The target is a CsbD-like domain-containing protein from Pseudomonadota, possibly a single domain of it: MNWNIAKDHWKQFKGKVKARWDKLTDDELETVAGERDELVGCIQERYGVSRAAAEGQLVEFERKVSRVHH

The starting binder is an antibody Fv: VH: QVQLQQWGAGLLKPSETLSLTCGVYGESLSDKLWSWVRQPPGKRLEWIGEIDPNGNPTYHPSLKSRVTISLDMSKNQFSLNLTSVTAADTAVYFCARLVVLPPNGPEPWGQGTLVTVSS VL: DIQMTQSPSFVSASVGDRVTITCRASQGIYRFLAWYQQKPGKAPKLVIYAASKLQSGVPSRFSGSGSGTEFTLTISSLQPEDFATYYCQHSYKGRSFGQGTKLEIK

Computed backbone of the complex, before any changes:
């Protein structure tokens, strides 16, 4: 997955993020603004998980999005 | 109101194991990261590590070989073990719920425990 | 390992003064930066989180700014109760604190 592309198309992409991590607020997603490491931090805070666990969740999400070739 | 209370032995000899416990009152351990931080006298704060509600810890690399952080969900407590202590481990030890980004309420800290490693 | 460097190490200022403390990270940490206030014999207290957000219950004279590698904490009108040591802390890939800035009030 290419985060530069996600950043450029964040309005579309953040809907997929919100569907995967529904505890993230719309304000948090606007602050993330397509920055991968900001999203990891939001997942950590809202789900109370380690950075390693949040990274693992994000890697799985990235893999699923890449398989759809968007 | 959330409160963290900590306890454990404060005087150790070299090579002993430091053992501290933090009790959490007023909220559950769930959905939060729980940290240990220490401060040697007159020096900066040092993060030791943290543990998530599933029991997965993250430790500072300089301490990883000697540190264990554990949860007890039934007692709503988490603990710190630091093995093979030396005089360099003399510090005030704090437990805390440290934030990463925007808060889910206050950031509580324990009262601190002075641990002295004698020569 | 990400190193946090604060400047100055000491500030001597009067009530009513504007005080600025700087924190520099050895690599980019985005906005994963917090400021803590610590008084002698007490646990640190969170003042600013996410580089610029004021923690609940902290006076509005405190503010933070910066992203990436350079960050500042500003106290717009120093009060007697602001005498303390201030630490920055990153929370990007683990955590570490700066060496601290001791604020003394004349």
């Amino acid at each position: 997955m290419n985060w530069n592309i996600a950043k450029d198309h964040w309005k579309q992409f953040k809907g997929k993020v919100k569907a995967r991590w529904d505890k993230l607020t719309d304000d948090e997603l606007e602050t993330v603004a397509g920055e991968r490491d900001e999203l990891v931090g939001c997942i950590q805070e809202r789900y109370g998980v380690s950075r390693a666990a949040a990274e693992g969740q994000l890697v799985e999400f990235e893999r699923k999005v890449s398989r759809v070739h968007h | 109101q959330v409160q963290l209370q900590q306890w454990g032995a404060g005087l150790l000899k070299p090579s002993e194991t430091l053992s501290l416990t933090c009790g959490v009152y007023g909220e559950s351990l769930s959905d939060k990261l729980w940290s240990w931080v220490r401060q040697p006298p007159g020096k900066r704060l040092e993060w030791i590590g943290e543990i998530d509600p599933n029991g997965n810890p993250t430790y500072h690399p300089s301490l990883k070989s000697r540190v264990t952080i554990s949860l007890d969900m039934s007692k709503n407590q988490f603990s710190l073990n630091l093995t093979s202590v030396t005089a360099a481990d003399t510090a005030v030890y704090f437990c805390a719920r440290l934030v990463v980004l925007p808060p889910n309420g206050p950031e509580p800290w324990g009262q601190g425990t002075l641990v002295t490693v004698s020569s | 390992d990400i190193q946090m460097t604060q400047s100055p190490s000491f500030v001597s200022a009067s009530v009513g003064d504007r005080v600025t403390i700087t924190c520099r990270a050895s690599q980019g940490i985005y906005r994963f930066l917090a400021w803590y206030q610590q008084k002698p014999g007490k646990a640190p207290k969170l003042v600013i989180y996410a580089a610029s957000k004021l923690q609940s219950g902290v006076p509005s004279r405190f503010s933070g700014s910066g992203s990436g590698t350079e960050f500042t904490l500003t106290i717009s009108s120093l009060q007697p109760e602001d005498f303390a040591t201030y630490y920055c802390q990153h929370s990007y890939k683990g955590r570490s604190f700066g060496q601290g800035t001791k604020l003394e009030i004349k």

The site is largely helical, with an acidic stretch at Asp37, Glu38 and Glu45 running into a loop at Gly48, Val49 and Ser50. At the start, the light chain meets Asp37 and Glu38, CDR-H3 lies across Cys42, Gln44 and Glu45, and CDR-H1 and CDR-H2 face the loop.

Binder residues carry H: for the heavy chain or L: for the light chain, target residues have no prefix, and numbering is sequential along each chain. Each mutant is compared with the parent, the best design so far. All structures and effects come from computation, and none is measured in an experiment.

What does H:K32R/V99P, in CDR-H1 and CDR-H3, do to the starting design?

Prediction: Computed binding goes up sharply, and this mutant becomes the parent. H:Lys32 only brushes Gly48, while arginine brushes Glu45 too. H:Pro99 stays at the edge of Glu45, like the valine before it. Further along CDR-H3, H:Pro102 gains a backbone hydrogen bond to Arg46, although H:Glu107 comes near the like-charged Glu45. Proline restricts a backbone and may settle the loop, but neither mutation can take the credit alone.

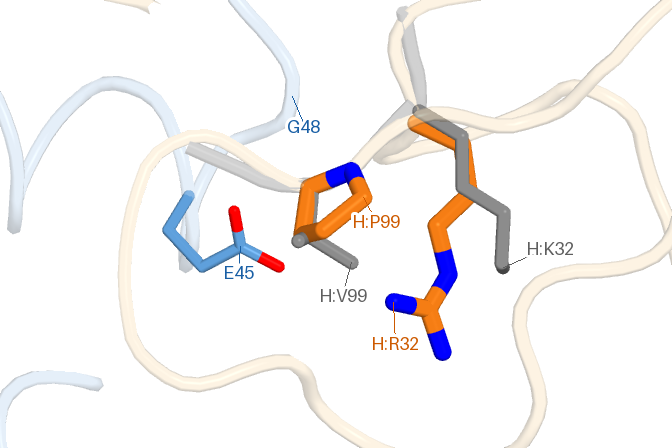
H:K32R/V99P beside Glu45 and Gly48, with old side chains in gray, new ones in orange and target residues in blue. These views use one predicted model apiece and draw its polar contacts as dashes; only those that persist from model to model count as bonds in the text.

What happens with H:P103K, also in CDR-H3?

Prediction: The mutant ranks higher and is carried forward. The proline grazes Glu45 and Arg46, the lysine only Glu45. H:Leu101 and L:Phe32 now pack against Glu38, and H:Pro102 takes over from H:Leu101 on Cys42. The backbone hydrogen bonds from H:Leu101 to Glu45 and from H:Pro102 to Arg46 disappear. With no salt bridge from the lysine, the gain may reflect a reseated loop or a general attraction to the acidic surface.

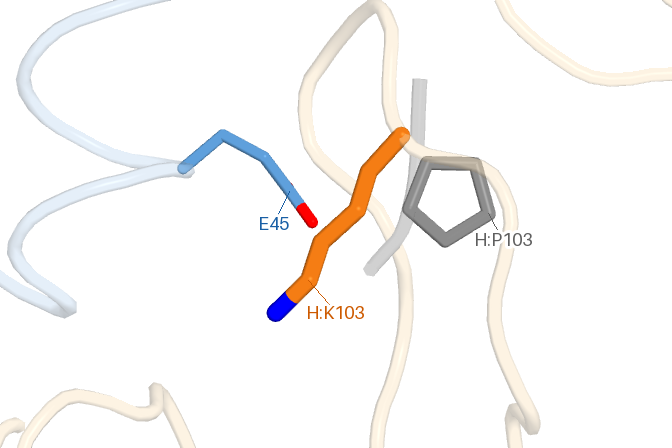
H:P103K beside Glu45.

How does H:D52H/P53L, in CDR-H2, fare?

Prediction: It falls far behind in the prediction, and the parent stays. H:Asp52 rests against Val49 and hydrogen-bonds to the Ser50 backbone, while H:Pro53 just reaches Gly48. The mutant cannot be placed reliably on the target, so its contacts are unknown. Larger side chains may crowd the target loop, but the two mutations cannot be judged separately.

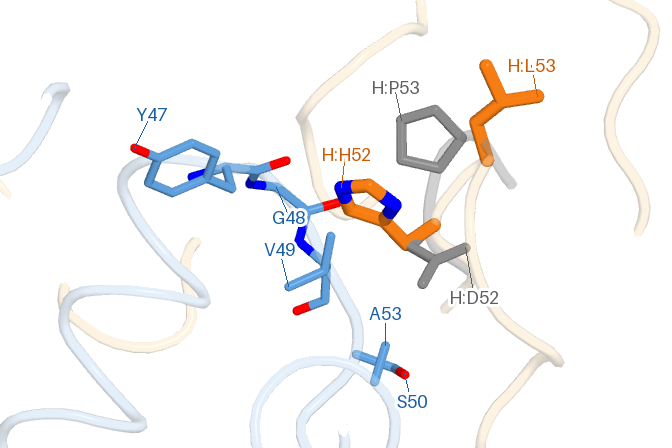
H:D52H/P53L laid onto the parent's pose, with Tyr47, Gly48, Val49, Ser50 and Ala53.

What is the effect of H:R32H in CDR-H1?

Prediction: Computed binding is essentially unchanged, so arginine stays. In this parent it only skims Gly48, and histidine does the same. A full positive charge seems unnecessary at such a peripheral position.

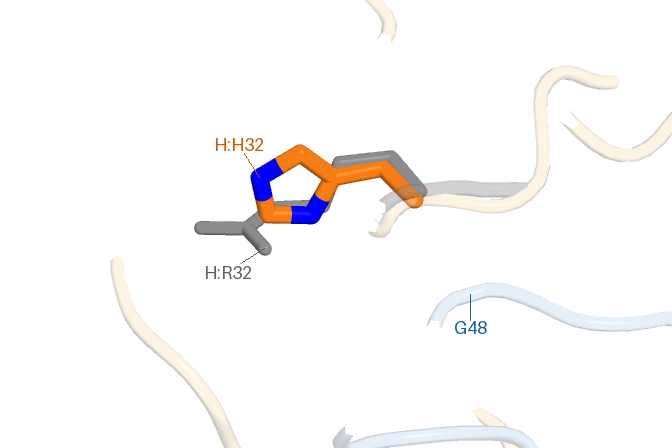
H:R32H beside Gly48.

What about L:Y30F, which removes a hydroxyl from CDR-L1?

Prediction: The mutant ranks level with the parent and is not adopted. L:Tyr30 hydrogen-bonds to Asp37 and lies against Asp37 and Glu38. Phenylalanine keeps the packing without the bond, which suggests that the hydroxyl adds little.

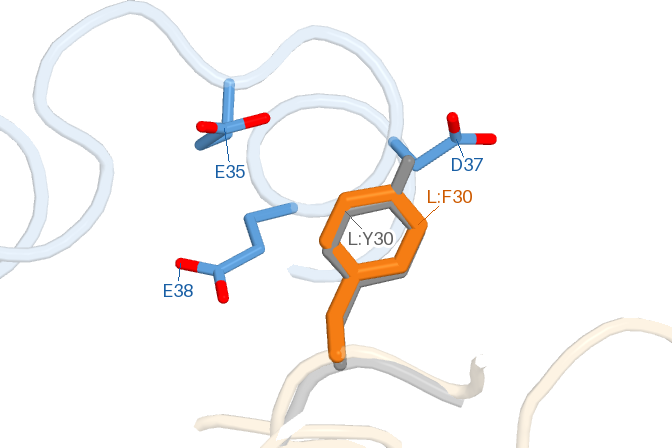
L:Y30F with Glu35, Asp37 and Glu38.

And L:Y30S, which removes the ring?

Prediction: This is expected neither to help nor to hurt, and tyrosine remains. Serine loses the contacts with Asp37 and hardly reaches Glu38. L:Tyr92 gains a backbone hydrogen bond to Arg51, while H:Asp52 lets go of Val49 and Ser50, and H:Val100 of Gly41. The ring appears dispensable, though these shifts may mask its contribution.

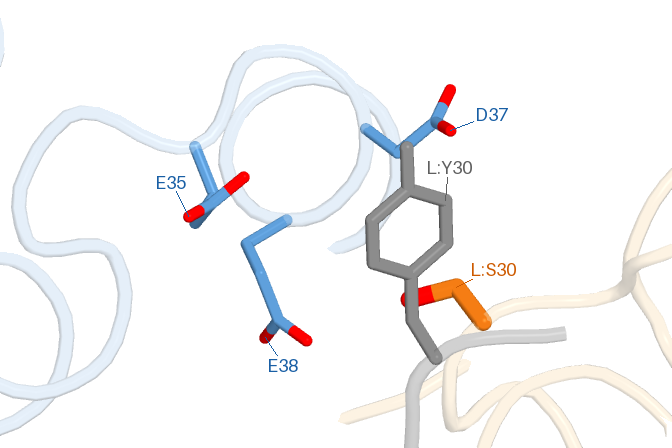
L:Y30S with Glu35, Asp37 and Glu38.

What does H:L101Y do in the middle of CDR-H3?

Prediction: It is predicted to improve binding and joins the parent. Leucine covers Glu38 and Gly41. Tyrosine keeps both, extends to Cys42 and hydrogen-bonds to Glu38, while H:Val100 gives up its packing on Gly41 and H:Pro102 on Cys42. Glycine leaves a helix surface open, so a flat ring probably fits well here, with a hydroxyl suited to the neighbouring carboxylate.

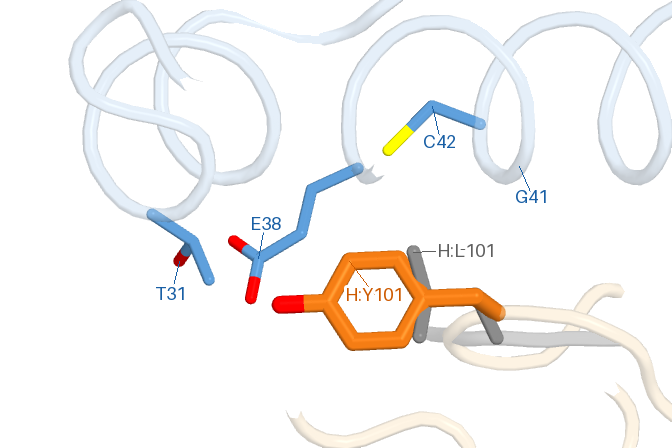
H:L101Y with Thr31, Glu38, Gly41 and Cys42.

How does H:V100L, one position earlier, compare?

Prediction: Computed binding goes down steeply, and valine is retained. Leucine preserves the packing on Gln44 and the backbone hydrogen bond to Glu45, and adds Gly41. H:Tyr101 and H:Lys103 also gain contacts with Glu45. However, H:Asn104 loses its packing and backbone hydrogen bond with Glu45 and its hydrogen bond to Arg46, and H:Lys103 approaches the positive Arg46. The longer side chain seems to buy local contact by displacing the rest of the loop.

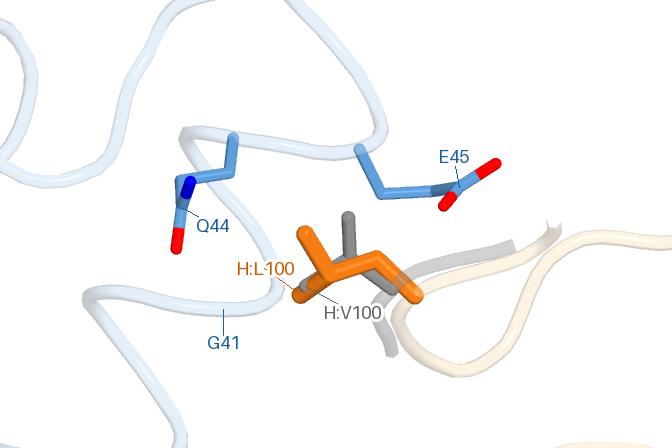
H:V100L with Gly41, Gln44 and Glu45.

What follows from L:Y30L, an aliphatic side chain in CDR-L1?

Prediction: The mutant ranks far lower and is set aside. Leucine packs on Asp37 and Glu38 without the hydrogen bond, just as phenylalanine does. L:Tyr92 no longer lies against Arg51, and L:Lys93 sits close to that like charge. Since phenylalanine and serine are tolerated, losing the bond or the ring cannot alone explain the drop. The disturbance around Arg51 is a possible cause.

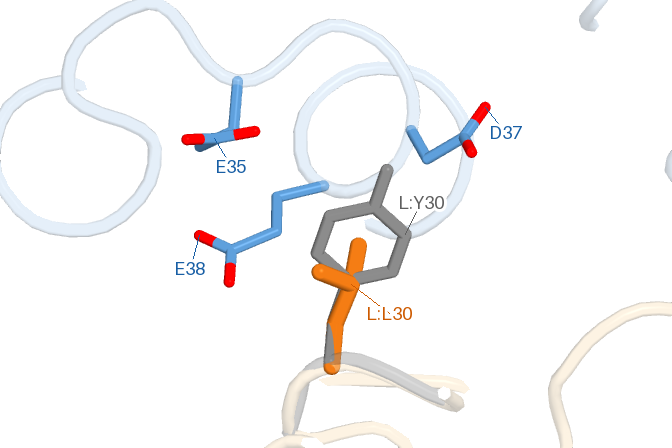
L:Y30L with Glu35, Asp37 and Glu38.

What is the result of L:R31Y, next door in CDR-L1?

Prediction: It is expected to hurt badly, so the parent keeps arginine. L:Arg31 forms a salt bridge with Glu38 and a hydrogen bond to the backbone of the target's Thr31. Tyrosine makes neither and merely grazes Glu38, and H:Asn104 also loses its hold on Glu45 and Arg46. A long, positive hydrogen-bond donor appears well matched to this acidic spot.

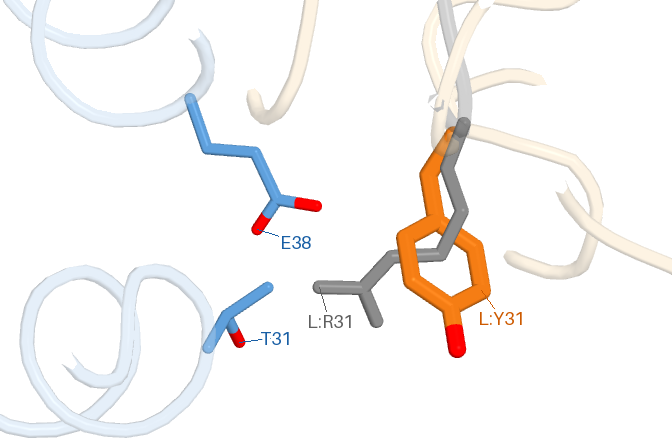
L:R31Y with the target's Thr31 and Glu38.

Where does L:Y92F, in CDR-L3, land?

Prediction: It comes out behind in the prediction and is dropped. Both rings pack against Asp37 and Arg51, but only tyrosine hydrogen-bonds to Asp37. H:Val100 regains Gly41, apparently without making up the loss. Two tyrosines thus bond to the same aspartate, yet the hydroxyl seems to matter at L:Tyr92 and hardly at all at L:Tyr30.

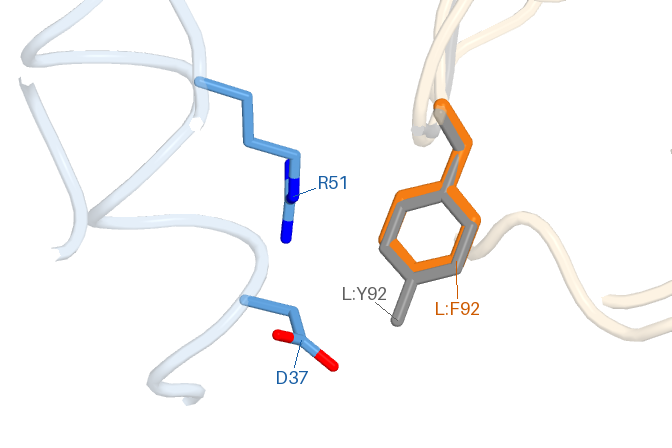
L:Y92F with Asp37 and Arg51.

How does H:L33I/P53Y, spanning CDR-H1 and CDR-H2, perform?

Prediction: The pair is predicted to impair binding, and the parent stands. Isoleucine covers Gly48 and Val49 as leucine does, and tyrosine presses on Gly48 where proline only brushes it. H:Asn104 loses its packing on Glu45. These small changes do not clearly explain the decline or show which mutation causes it.

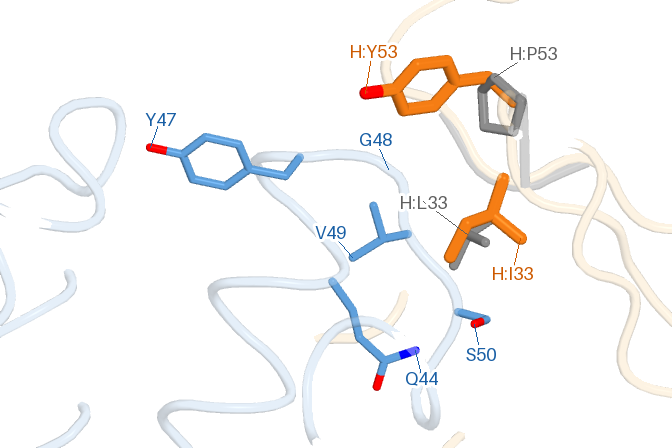
H:L33I/P53Y with Gln44, Tyr47, Gly48, Val49 and Ser50.

What does H:P53S do in CDR-H2?

Prediction: Computed binding goes up, making this mutant the parent. In place of proline's faint touch, serine hydrogen-bonds to the Gly48 backbone through both its own backbone and its side chain. H:Asp52 adds packing on Ser50, and H:Val100 on Gly41. Proline has no backbone NH to donate, whereas serine offers that and a short hydroxyl, which plausibly suits the exposed main chain of a glycine.

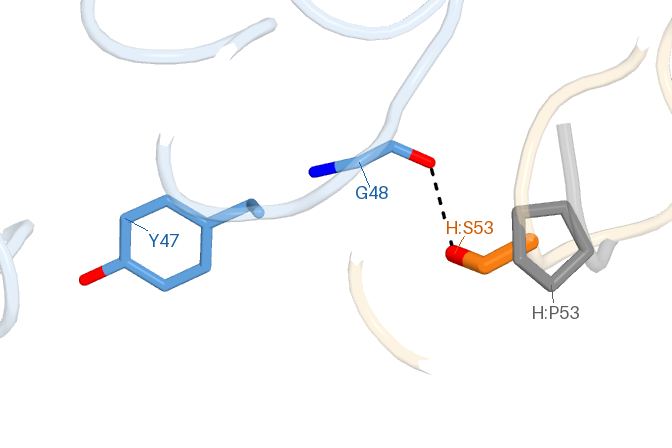
H:P53S with Tyr47 and Gly48.

What if H:S53Y puts a larger hydroxyl-bearing residue there?

Prediction: The mutant ranks much lower, and serine stays. Tyrosine packs on Gly48 but forms no hydrogen bond to it. H:Asp52 loses its packing on Ser50, and H:Asn104 its packing and backbone bond with Glu45, although H:Lys103 settles against Glu45. A backbone NH is evidently not enough, and the residue probably must be small too. That also fits the poor predictions for the paired mutants with leucine or tyrosine here.

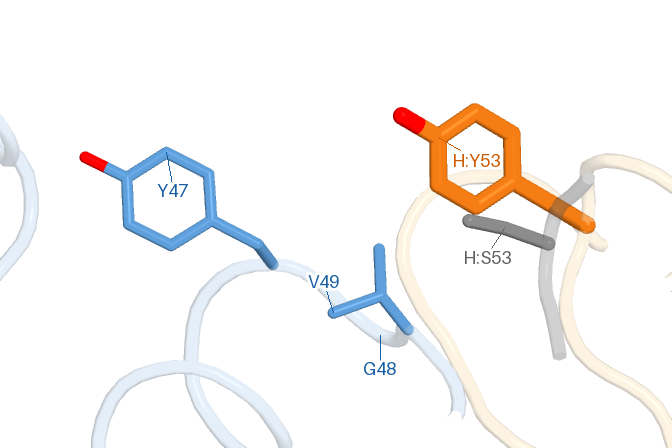
H:S53Y with Tyr47, Gly48 and Val49.

How does H:R32W, in CDR-H1, turn out?

Prediction: Computed binding goes down, and arginine is kept. Arginine grazes Gly48, and tryptophan does little more, grazing Glu45 as well. In CDR-H3, H:Pro102 leaves Glu28, H:Asn104 loses its packing on Glu45 and its hydrogen bond to Arg46, and H:Lys103 nears the like-charged Arg46. Because histidine is tolerated, bulk that disturbs CDR-H3 is a likelier cause than lost charge.

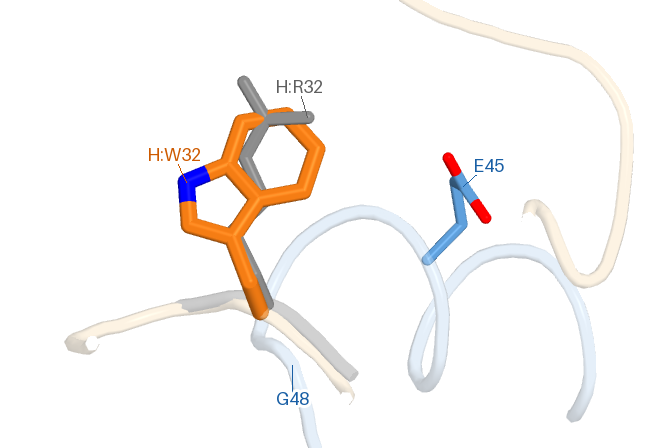
H:R32W with Glu45 and Gly48.

The best design overall carries H:K32R/P53S/V99P/L101Y/P103K and the original light chain. It ranks far above the start, with a confidently predicted interface.

Its sequence is: VH: QVQLQQWGAGLLKPSETLSLTCGVYGESLSDRLWSWVRQPPGKRLEWIGEIDSNGNPTYHPSLKSRVTISLDMSKNQFSLNLTSVTAADTAVYFCARLPVYPKNGPEPWGQGTLVTVSS VL: DIQMTQSPSFVSASVGDRVTITCRASQGIYRFLAWYQQKPGKAPKLVIYAASKLQSGVPSRFSGSGSGTEFTLTISSLQPEDFATYYCQHSYKGRSFGQGTKLEIK

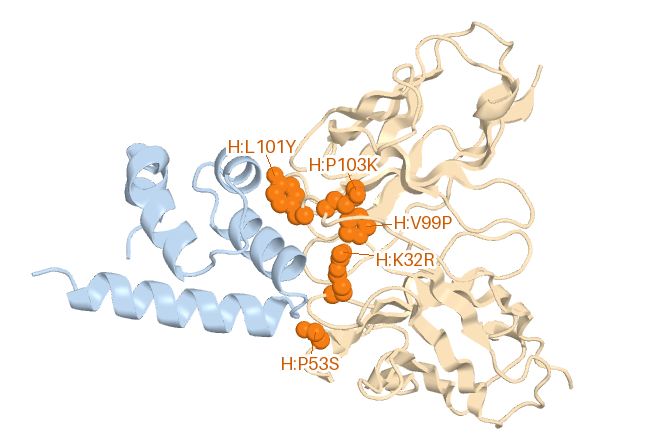
The whole final complex, with the target in pale blue, the binder in pale orange and side chains that differ from the start as orange spheres.

So what does this target want from a binder? Around Asp37 and Glu38, the predictions favor side chains that both cover the surface and donate hydrogen bonds: L:Arg31 for the salt bridge to Glu38, H:Tyr101 lying over Gly41 and Cys42 while bonding to Glu38, and L:Tyr92 with its hydroxyl on Asp37. Around Gln44, Glu45 and Arg46, they favor a compact H:Val100 and a CDR-H3 that keeps H:Asn104 in contact. H:Lys103 is preferred to proline, and H:Pro99 is supported only together with H:Arg32.

At the Gly48 to Ser50 loop, they favor a small donor, H:Ser53, that can reach the backbone. H:Leu33 and H:Asp52 also hold this loop, though neither is tested alone, and the salt bridge from H:Asp31 to Lys23 is untested.

The predictions argue against extra bulk at heavy positions 53 and 100, tryptophan at heavy 32, leucine at light 30, and removing the donors of L:Arg31 or L:Tyr92. Added packing is no guarantee of better computed binding when it comes with lost hydrogen bonds or like charges brought together.